A tryptophan on one of the target's helices offers a broad aromatic surface to an approaching antibody. The target is a DUF4325 domain-containing protein from Acinetobacter, and the site also includes a strand with several hydrophobic side chains, some acidic residues, and a loop bearing a lysine and a tyrosine.

Target sequence: MMEDYMLIDVAENFSDSPSGRYSSDGKYSGENFLNLWLLPNISKYKKIILDFSGVLGYGSSFLEEAFGGLVRKTNMSKDEFTSKIEIRSSNDPFLISEINQYVDEELKRNKC

The binder is an antibody Fv, made of the variable domains of a heavy chain (HC) and a light chain (LC).

Starting design: VH: EVTLKESGPALVKPTQTLTLTCTFSGFSLSDVIFIVGWIRQPPGKALEWLANIGVLDDKHYNPSLKNRLTISKDTSKNQVVLTMTNMDPVDTATYYCARSYARAFDVWGQGTMVTVSS VL: DIQMTQSPSSLSASVGDRVTITCLASEDINKYLAWYQQKPGKAPKLLIYAADKLQSGVPSRFSGSGSGTDYTLTISSLQPEDFATYYCQQKKGKPATFGGGTKVEIK

The predicted pose of the binder on its target:
């Protein structure tokens, strides 16, 4: 039976300062987060809750590769992304909007 | 169903190195939401955290013991190994391995009692 | 390291009593706190995670509360199987640290 939710504590389980785009940039890169954390779990759970509250800093390349990359690799719709991914951040009001920007930009590329 | 089981010697002489193995099933260390840790408890005393290891080989040690501790994993065997050097009678304790999820140890092994004496 | 001061160290209570146990963290731990029950000869069992969330399979008479530095475990009506030692644990900081424990004994 598919579980309803998985909570991923980004700071605890991955890094409190994720950065870099590709695996060659380091182990806390967007590509590693996508391939090791998002893709293996997206089909196992109805929703993935990503808690960034403990994260001290992150790079824009990390976010674009992780979340733009998710859409790029899965071809999921915006509705599927919104139903599958919940972003939590108590300390960064701009994080969610930045992630949505990268997802929306990738979706526009797929439609053209 | 998730299980963890500790294995290792029940008796260790002072100055020897202790090696403990945690064998687990029902999850994989490639499941990046899970961290495996070691906790000990001397007879009649409180719990003491020793070390954690995650999927990216991120290792964390109790600072009071870090010169004596090494944690490693073998994903092909579903095993985590703790090594503790220069054992002393004060290190006599039950040693547990446990899985961490959502910042709590949600599944524990049964524990293994390690006695350090001549 | 974040120190956890647990009180009382022991208490005696009767079946049916309301029991409260407190943990004081040396700094704000942002509800990254768990409570465990341990019976003699057994491994700890997770009761509460994230300060106030009940672990699956744990009776509803157990509850957690608190924020910042002050946290409380409450047993609303003590049962015979609840005589055990209870530990709090924080995981905001590295390393994780446990309280000294509270032994709940039959009166």
């Amino acid at each position: 039976m598919m579980e309803d939710y998985m909570l991923i504590d980004v700071a605890e389980n991955f890094s409190d300062s994720p950065s870099g785009r590709y695996s060659s940039d380091g182990k806390y890169s967007g590509e590693n987060f996508l391939n090791l954390w998002l893709l293996p779990n997206i089909s196992k759970y109805k929703k993935i809750i990503l808690d960034f509250s403990g994260v001290l800093g992150y790079g824009s390349s990390f976010l674009e590769e992780a979340f733009g990359g998710l859409v790029r690799k899965t071809n999921m719709s915006k509705d599927e992304f919104t139903s599958k991914i919940e972003i939590r951040s108590s300390n960064d009001p701009f994080l969610i909007s930045e992630i949505n920007q990268y997802v929306d930009e990738e979706l526009k590329r797929n439609k053209c | 169903e998730v299980t963890l089981k500790e294995s290792g010697p029940a008796l260790v002489k002072p100055t020897q190195t202790l090696t403990l193995t945690c064998t687990f099933s029902g999850f994989s260390l490639s499941d990046v939401i899970f961290i495996v840790g070691w906790i000990r408890q001397p007879p009649g005393k409180a719990l003491e955290w020793l070390a954690n290891i995650g999927v990216l080989d991120d290792k964390h040690y109790n600072p009071s013991l870090k010169n004596r501790l090494t944690i490693s994993k073998d994903t092909s065997k579903n095993q985590v190994v703790l090594t503790m050097t220069n054992m002393d009678p004060v290190d006599t304790a039950t040693y547990y391995c446990a899985r961490s999820y959502a910042r709590a140890f949600d599944v524990w092994g049964q524990g293994t009692m390690v006695t350090v004496s001549s | 390291d974040i120190q956890m001061t647990q009180s009382p160290s022991s208490l005696s209570a009767s079946v049916g009593d309301r029991v409260t146990i407190t943990c004081l963290a040396s700094e704000d731990i942002n509800k990254y706190l768990a409570w465990y029950q341990q019976k003699p000869g057994k491994a700890p069992k997770l009761l509460i995670y994230a300060a106030d969330k009940l672990q699956s399979g744990v009776p509803s008479r157990f509850s957690g509360s608190g924020s910042g530095t002050d946290y409380t475990l409450t047993i609303s009506s003590l049962q015979p199987e609840d005589f055990a030692t209870y530990y709090c644990q924080q995981k905001k900081g590295k390393p994780a640290t446990f309280g000294g424990g509270t032994k709940v004994e039959i009166k």

Residues are numbered sequentially along each chain, not by an antibody convention. All structures and outcomes here are computed predictions, and none comes from a laboratory measurement.

In the starting model, HC Val32 and Val55 lie against that tryptophan, target Trp37, while HC Leu56 and Asp58 meet the target's Lys27 and Tyr28. HC Arg103 forms a salt bridge with target Asp9, and LC Lys91 forms another with target Glu12. Each step makes a substitution in the incumbent, the best design so far, and is judged against it.

## Step 1: HC I33Y

HC I33Y, in CDR-H1, ranks far worse than the starting design. The isoleucine nestles against target Met6 and Ile8, and its backbone hydrogen-bonds to target Asn13. With tyrosine, the complex cannot be modelled reliably. The ring may be too bulky for this spot.

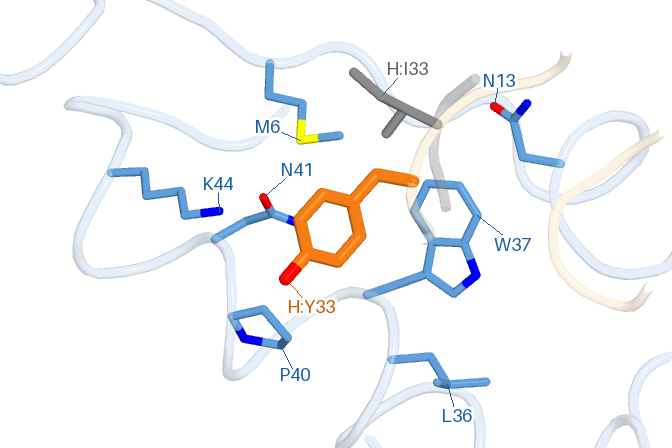
HC I33Y near target Met6, Asn13 and Trp37, with the old side chain in gray, the new one in orange and target residues in blue. Each close-up shows one of several predicted models, with close polar atoms joined by dashes; the description keeps to bonds found in a majority of the models.

## Step 2: HC Y101F

The calculation strongly disfavors HC Y101F, in CDR-H3. The tyrosine hydrogen-bonds to the backbone of target Leu7. Phenylalanine keeps the ring but lacks the hydroxyl, and the variant finds no dependable binding arrangement. This suggests that the starting design leans on that bond.

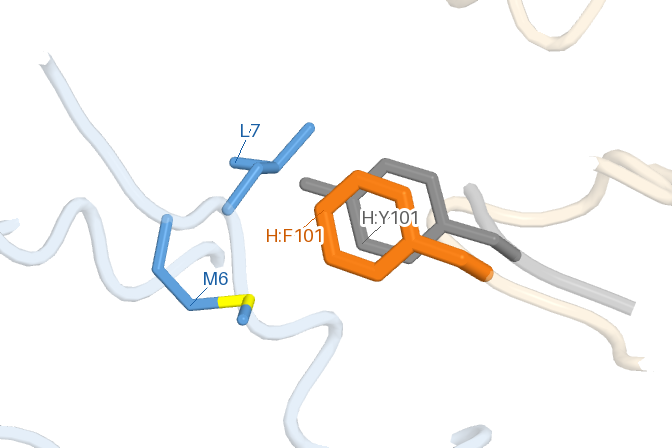
HC Y101F beside target Met6 and Leu7.

## Step 3: HC I33D

HC I33D is expected to hurt greatly. It puts a short, charged side chain where isoleucine covers target Met6 and Ile8, and the antibody's placement becomes uncertain. Stripping water from a carboxylate without giving it a polar partner is costly, which probably matters on this greasy patch.

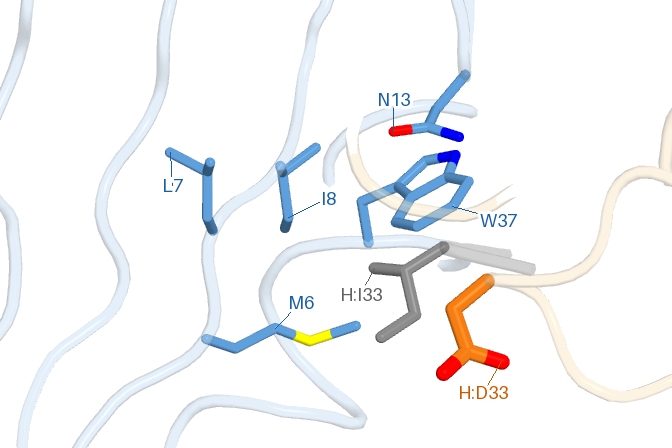
HC I33D with target Met6, Ile8 and Asn13.

## Step 4: LC Y32I

In CDR-L1, LC Y32I comes out far behind in the prediction. The tyrosine only grazes target Asp9, Asp51 and Ser53, yet the isoleucine variant yields no trustworthy complex. Such faint contacts do not explain so large a drop.

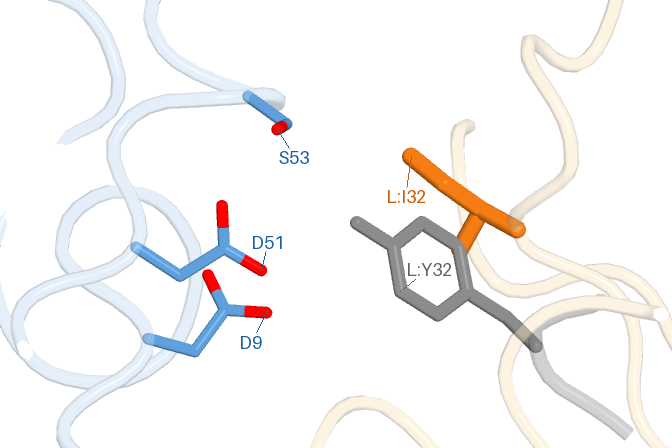
LC Y32I near target Asp9, Asp51 and Ser53.

## Step 5: HC Y101M

HC Y101M is far inferior by the score. Methionine is flexible and hydrophobic, but it cannot reproduce the tyrosine's hydrogen bond to the backbone of target Leu7, and the binding mode is left unresolved. As with phenylalanine, the missing hydroxyl is a plausible cause.

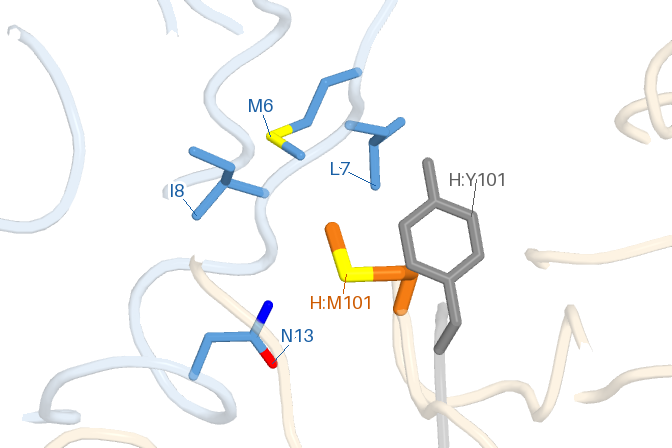
HC Y101M alongside target Met6, Leu7 and Ile8.

## Step 6: HC R103L

With HC R103L, in CDR-H3, the design ranks much worse, so the starting sequence is still the incumbent. The arginine pairs with the charge of target Asp9 and rests against target Glu12. The leucine variant gives no credible model of the complex, likely because an uncharged hydrocarbon is a poor partner for these acidic residues.

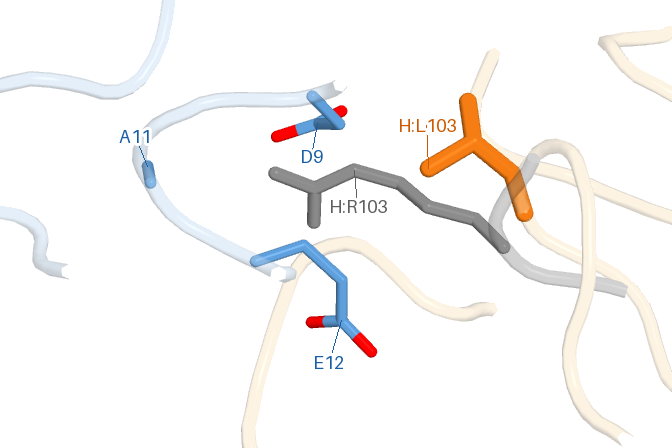
HC R103L, laid onto the earlier design's pose, near target Asp9, Ala11 and Glu12.

## Step 7: HC G54N

HC G54N, in CDR-H2, is favored by the calculation and becomes the incumbent. Glycine makes no lasting contact with the target, whereas the asparagine amide hydrogen-bonds to the backbone of target Glu12. Elsewhere, LC Tyr32 gains a hydrogen bond to target Asp51. The benefit seems to come from adding a polar contact without giving up an existing side chain.

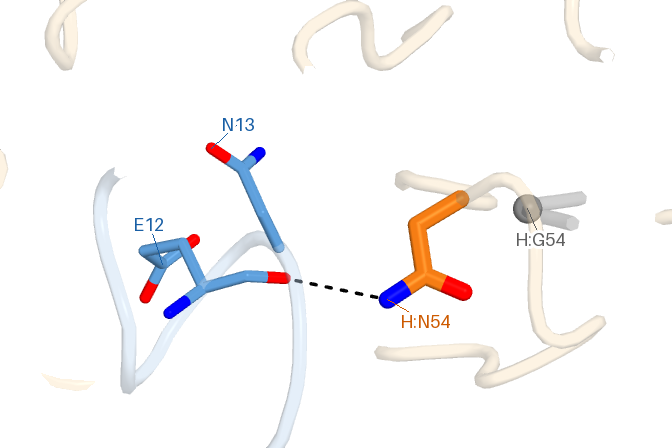
HC G54N next to target Glu12 and Asn13.

## Step 8: LC N30Y

LC N30Y, in CDR-L1, ranks about level with the incumbent and is not kept. Asparagine hydrogen-bonds to target Ser90, which the tyrosine merely brushes. That bond apparently contributes little, so a hydrogen bond seen in a model need not be an important one.

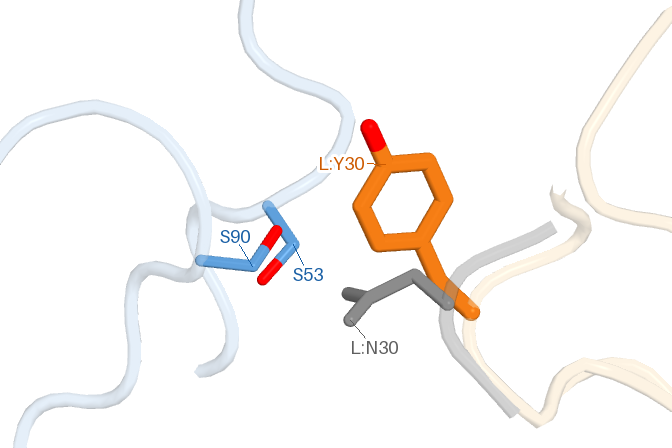
LC N30Y with target Ser53 and Ser90.

## Step 9: HC V36G

HC V36G, in CDR-H1, comes out ahead in the prediction and is carried forward. Neither residue is in steady contact with the target, so the effect is presumably indirect, perhaps through the room and backbone freedom that glycine gives the loop. HC Ile33 now presses against target Asn13, while HC Arg103 loses some close packing with target Asp9. HC Tyr101 also gives up its hydrogen bond to target Leu7.

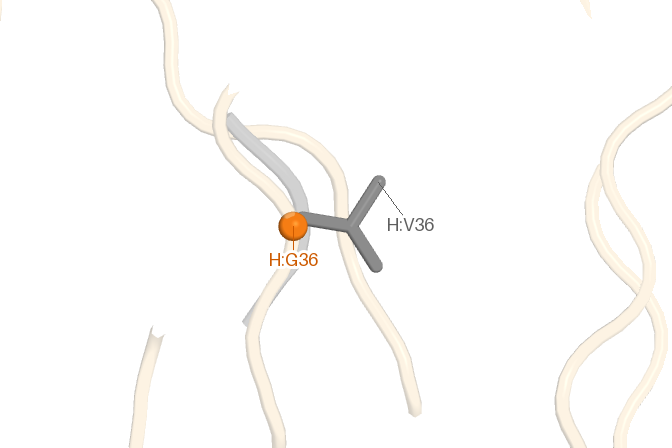
HC V36G, with no target residue close enough to be drawn.

## Step 10: HC Y101V

The prediction is essentially unchanged by HC Y101V, and the incumbent stays. Tyrosine leans on target Leu7, while valine has no stable partner. HC Asp58 gains packing with target Tyr28, and HC Ile33 loses it with target Met6.

The contrast with phenylalanine and methionine may reflect the background. They replace a tyrosine that makes a hydrogen bond, whereas valine replaces one that has already lost it.

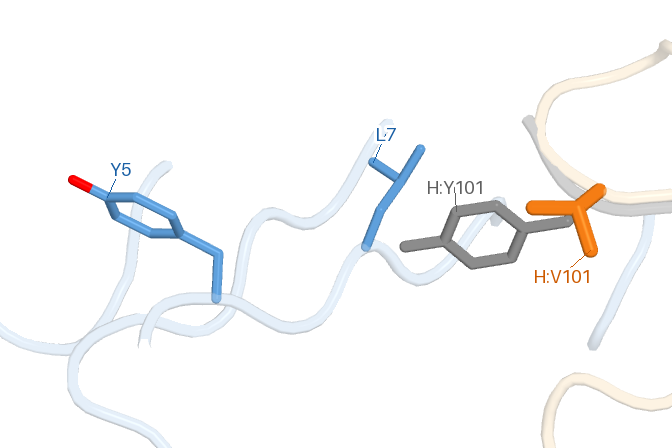
HC Y101V near target Tyr5 and Leu7.

## Step 11: LC Y49R

The framework substitution LC Y49R is roughly neutral by the score and is set aside. Tyrosine has only a glancing contact with target Tyr5, and arginine establishes nothing consistent. There seems to be little to lose here, and the new charge finds no partner on the target.

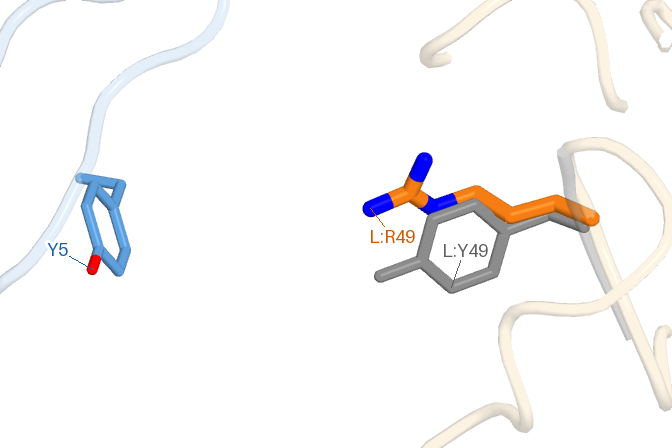
LC Y49R beside target Tyr5.

## Step 12: HC I33L

HC I33L is expected to help, and it joins the incumbent. By this stage the isoleucine side chain lies against target Met6 and Asn13. Leucine contacts target Met6 and Ile8 and keeps the backbone hydrogen bond to Asn13, while HC Asp58 gains packing against target Tyr28.

Unlike tyrosine or aspartate, leucine preserves both size and hydrophobicity. Its branch sits one carbon farther from the backbone, which may fit the target's strand better.

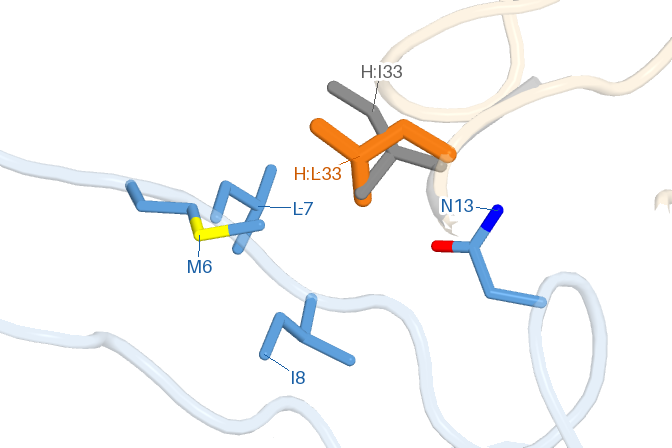
HC I33L among target Met6, Ile8 and Asn13.

## Step 13: HC D58F

HC D58F, in CDR-H2, ranks worse and is dropped. Aspartate both touches and hydrogen-bonds to target Tyr28. Phenylalanine lies against target Tyr28 and Asp16 but cannot make that bond. New contacts appear elsewhere, with HC Ile35 meeting target Asn13 and HC Asn54 bonding to the backbone of target Phe14, but they apparently fail to repay the loss.

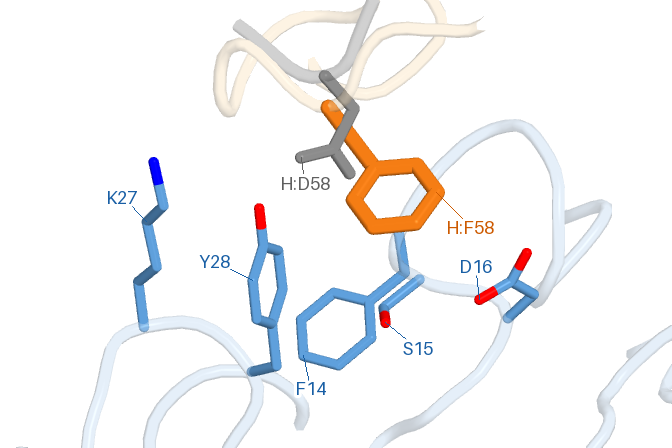
HC D58F with target Phe14, Asp16, Lys27 and Tyr28.

## Step 14: LC Y32L

LC Y32L comes out about even, leaving the incumbent in place. The tyrosine now hydrogen-bonds to target Asp51 and Ser53 and sits against the latter, and leucine keeps none of this. The contacts explain neither this tolerance nor the contrast with isoleucine in step 4, where both the side chain and the background differ.

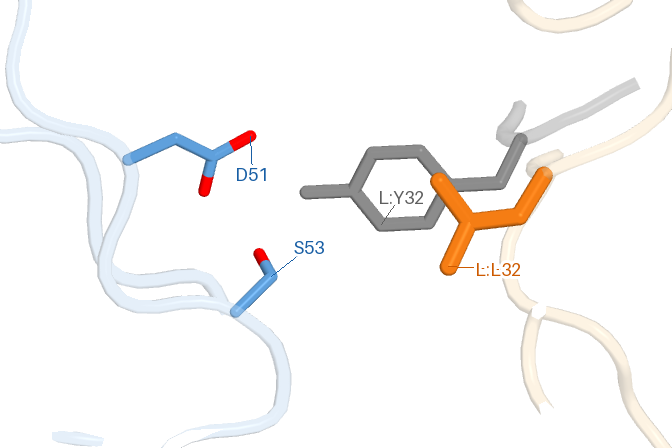
LC Y32L near target Asp51 and Ser53.

## Step 15: HC V32Y

HC V32Y, in CDR-H1, is heavily disfavored by the calculation and is discarded. Valine fits against target Trp37 and hydrogen-bonds to it through its own backbone. Tyrosine touches target Leu36 and Trp37 but loses the bond.

The changes spread: HC Leu33 loses its contact with target Ile8 and its bond to target Asn13, and HC Tyr101 parts from target Leu7. The larger ring probably pushes the loop out of position.

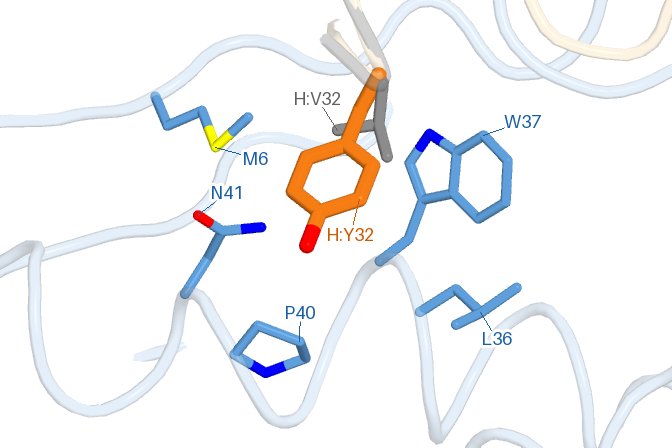
HC V32Y beside target Met6, Leu36 and Trp37.

## Step 16: HC L56V

By the score, HC L56V in CDR-H2 is inferior to the incumbent. Leucine spans the aromatic side chains of target Phe14, Tyr28 and Trp37. Valine keeps the backbone hydrogen bond to target Lys27 but reaches only Trp37 among the rings, so it appears too short. Elsewhere, HC Ile35 gains contact with target Asn13 and HC Tyr101 loses contact with target Leu7.

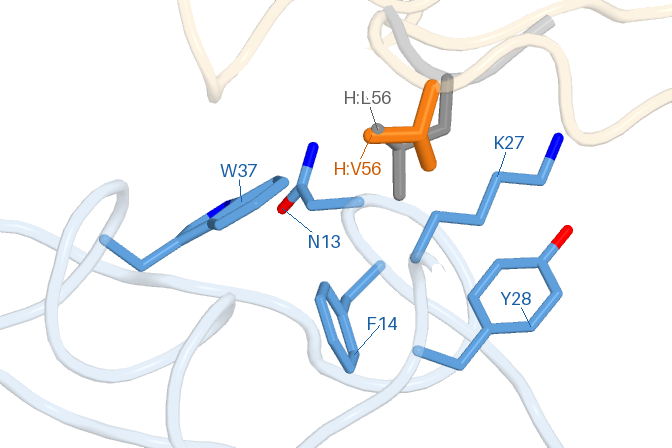
HC L56V with target Phe14, Lys27, Tyr28 and Trp37.

## Step 17: HC L56E

HC L56E falls behind in the prediction, and leucine stays. Glutamate retains the backbone bond to target Lys27 and touches target Tyr28 and Trp37, but it misses Phe14. HC Val32 also loses its backbone bond to target Trp37. Length alone seems insufficient, and a carboxylate probably suits these rings less well than a branched hydrocarbon.

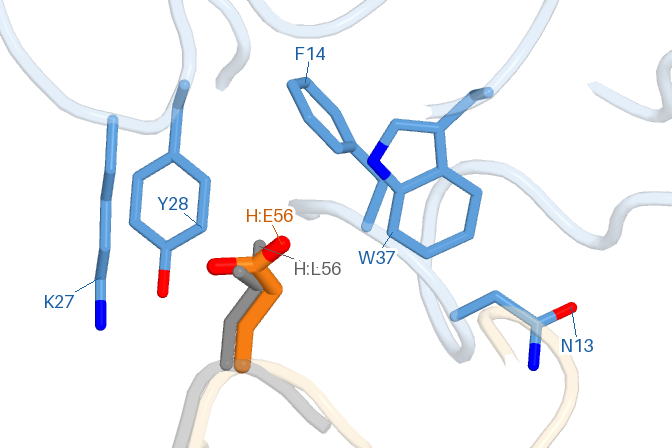
HC L56E among target Phe14, Lys27, Tyr28 and Trp37.

## Step 18: HC I35L

HC I35L, in CDR-H1, makes no clear difference to the ranking and is not adopted. Both side chains rest against target Glu12, which suggests that this contact is insensitive to where the chain branches.

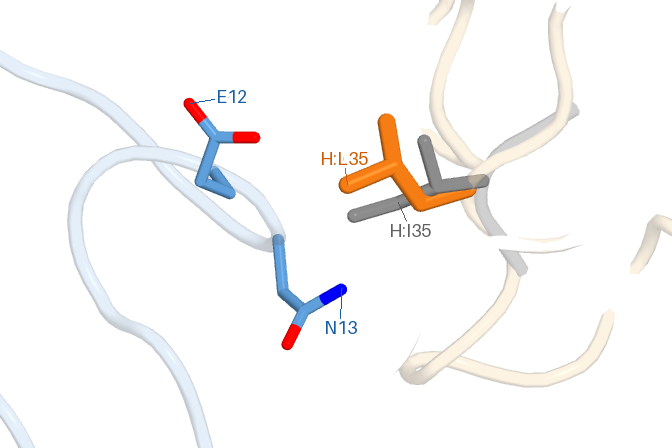
HC I35L next to target Glu12 and Asn13.

## The final design

The best design overall carries HC G54N, HC V36G and HC I33L, with the LC unchanged. It ranks far better than the start, and its interface is predicted with confidence.

Final design: VH: EVTLKESGPALVKPTQTLTLTCTFSGFSLSDVLFIGGWIRQPPGKALEWLANINVLDDKHYNPSLKNRLTISKDTSKNQVVLTMTNMDPVDTATYYCARSYARAFDVWGQGTMVTVSS VL: DIQMTQSPSSLSASVGDRVTITCLASEDINKYLAWYQQKPGKAPKLLIYAADKLQSGVPSRFSGSGSGTDYTLTISSLQPEDFATYYCQQKKGKPATFGGGTKVEIK

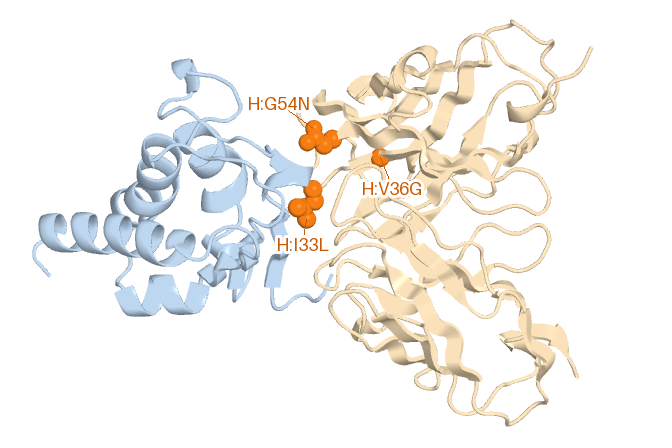
The whole final complex, with the target in pale blue, the binder in pale orange and the side chains that differ from the start as orange spheres.

## What this target wants from a binder

The predictions favor aliphatic side chains of closely matched size on the target's hydrophobic surfaces. HC Val32 and Val55 meet target Trp37, HC Leu33 covers target Met6 and Ile8, and HC Leu56 spans target Phe14, Tyr28 and Trp37. Backbone hydrogen bonds from HC Val32, Leu33 and Leu56 accompany this packing, and glycine is preferred to valine at HC position 36, away from direct contact.

Around that core, the calculation favors polar partners: HC Asn54 for the backbone of target Glu12 and Asn13, HC Asp58 for target Tyr28, and HC Arg103 for target Asp9. LC Lys91 pairs with target Glu12, though neither it nor HC Val55 is tested by substitution. LC positions 30 and 49 and HC position 35 tolerate the replacements tried.

The predictions argue against tyrosine at HC positions 32 and 33, acidic residues at HC positions 33 and 56, a shorter side chain at HC position 56, and hydrophobic replacements for HC Asp58 or Arg103. HC Tyr101 and LC Tyr32 are sensitive in the starting design but accept other substitutions in later ones, so changes there are best judged in the design that will carry them.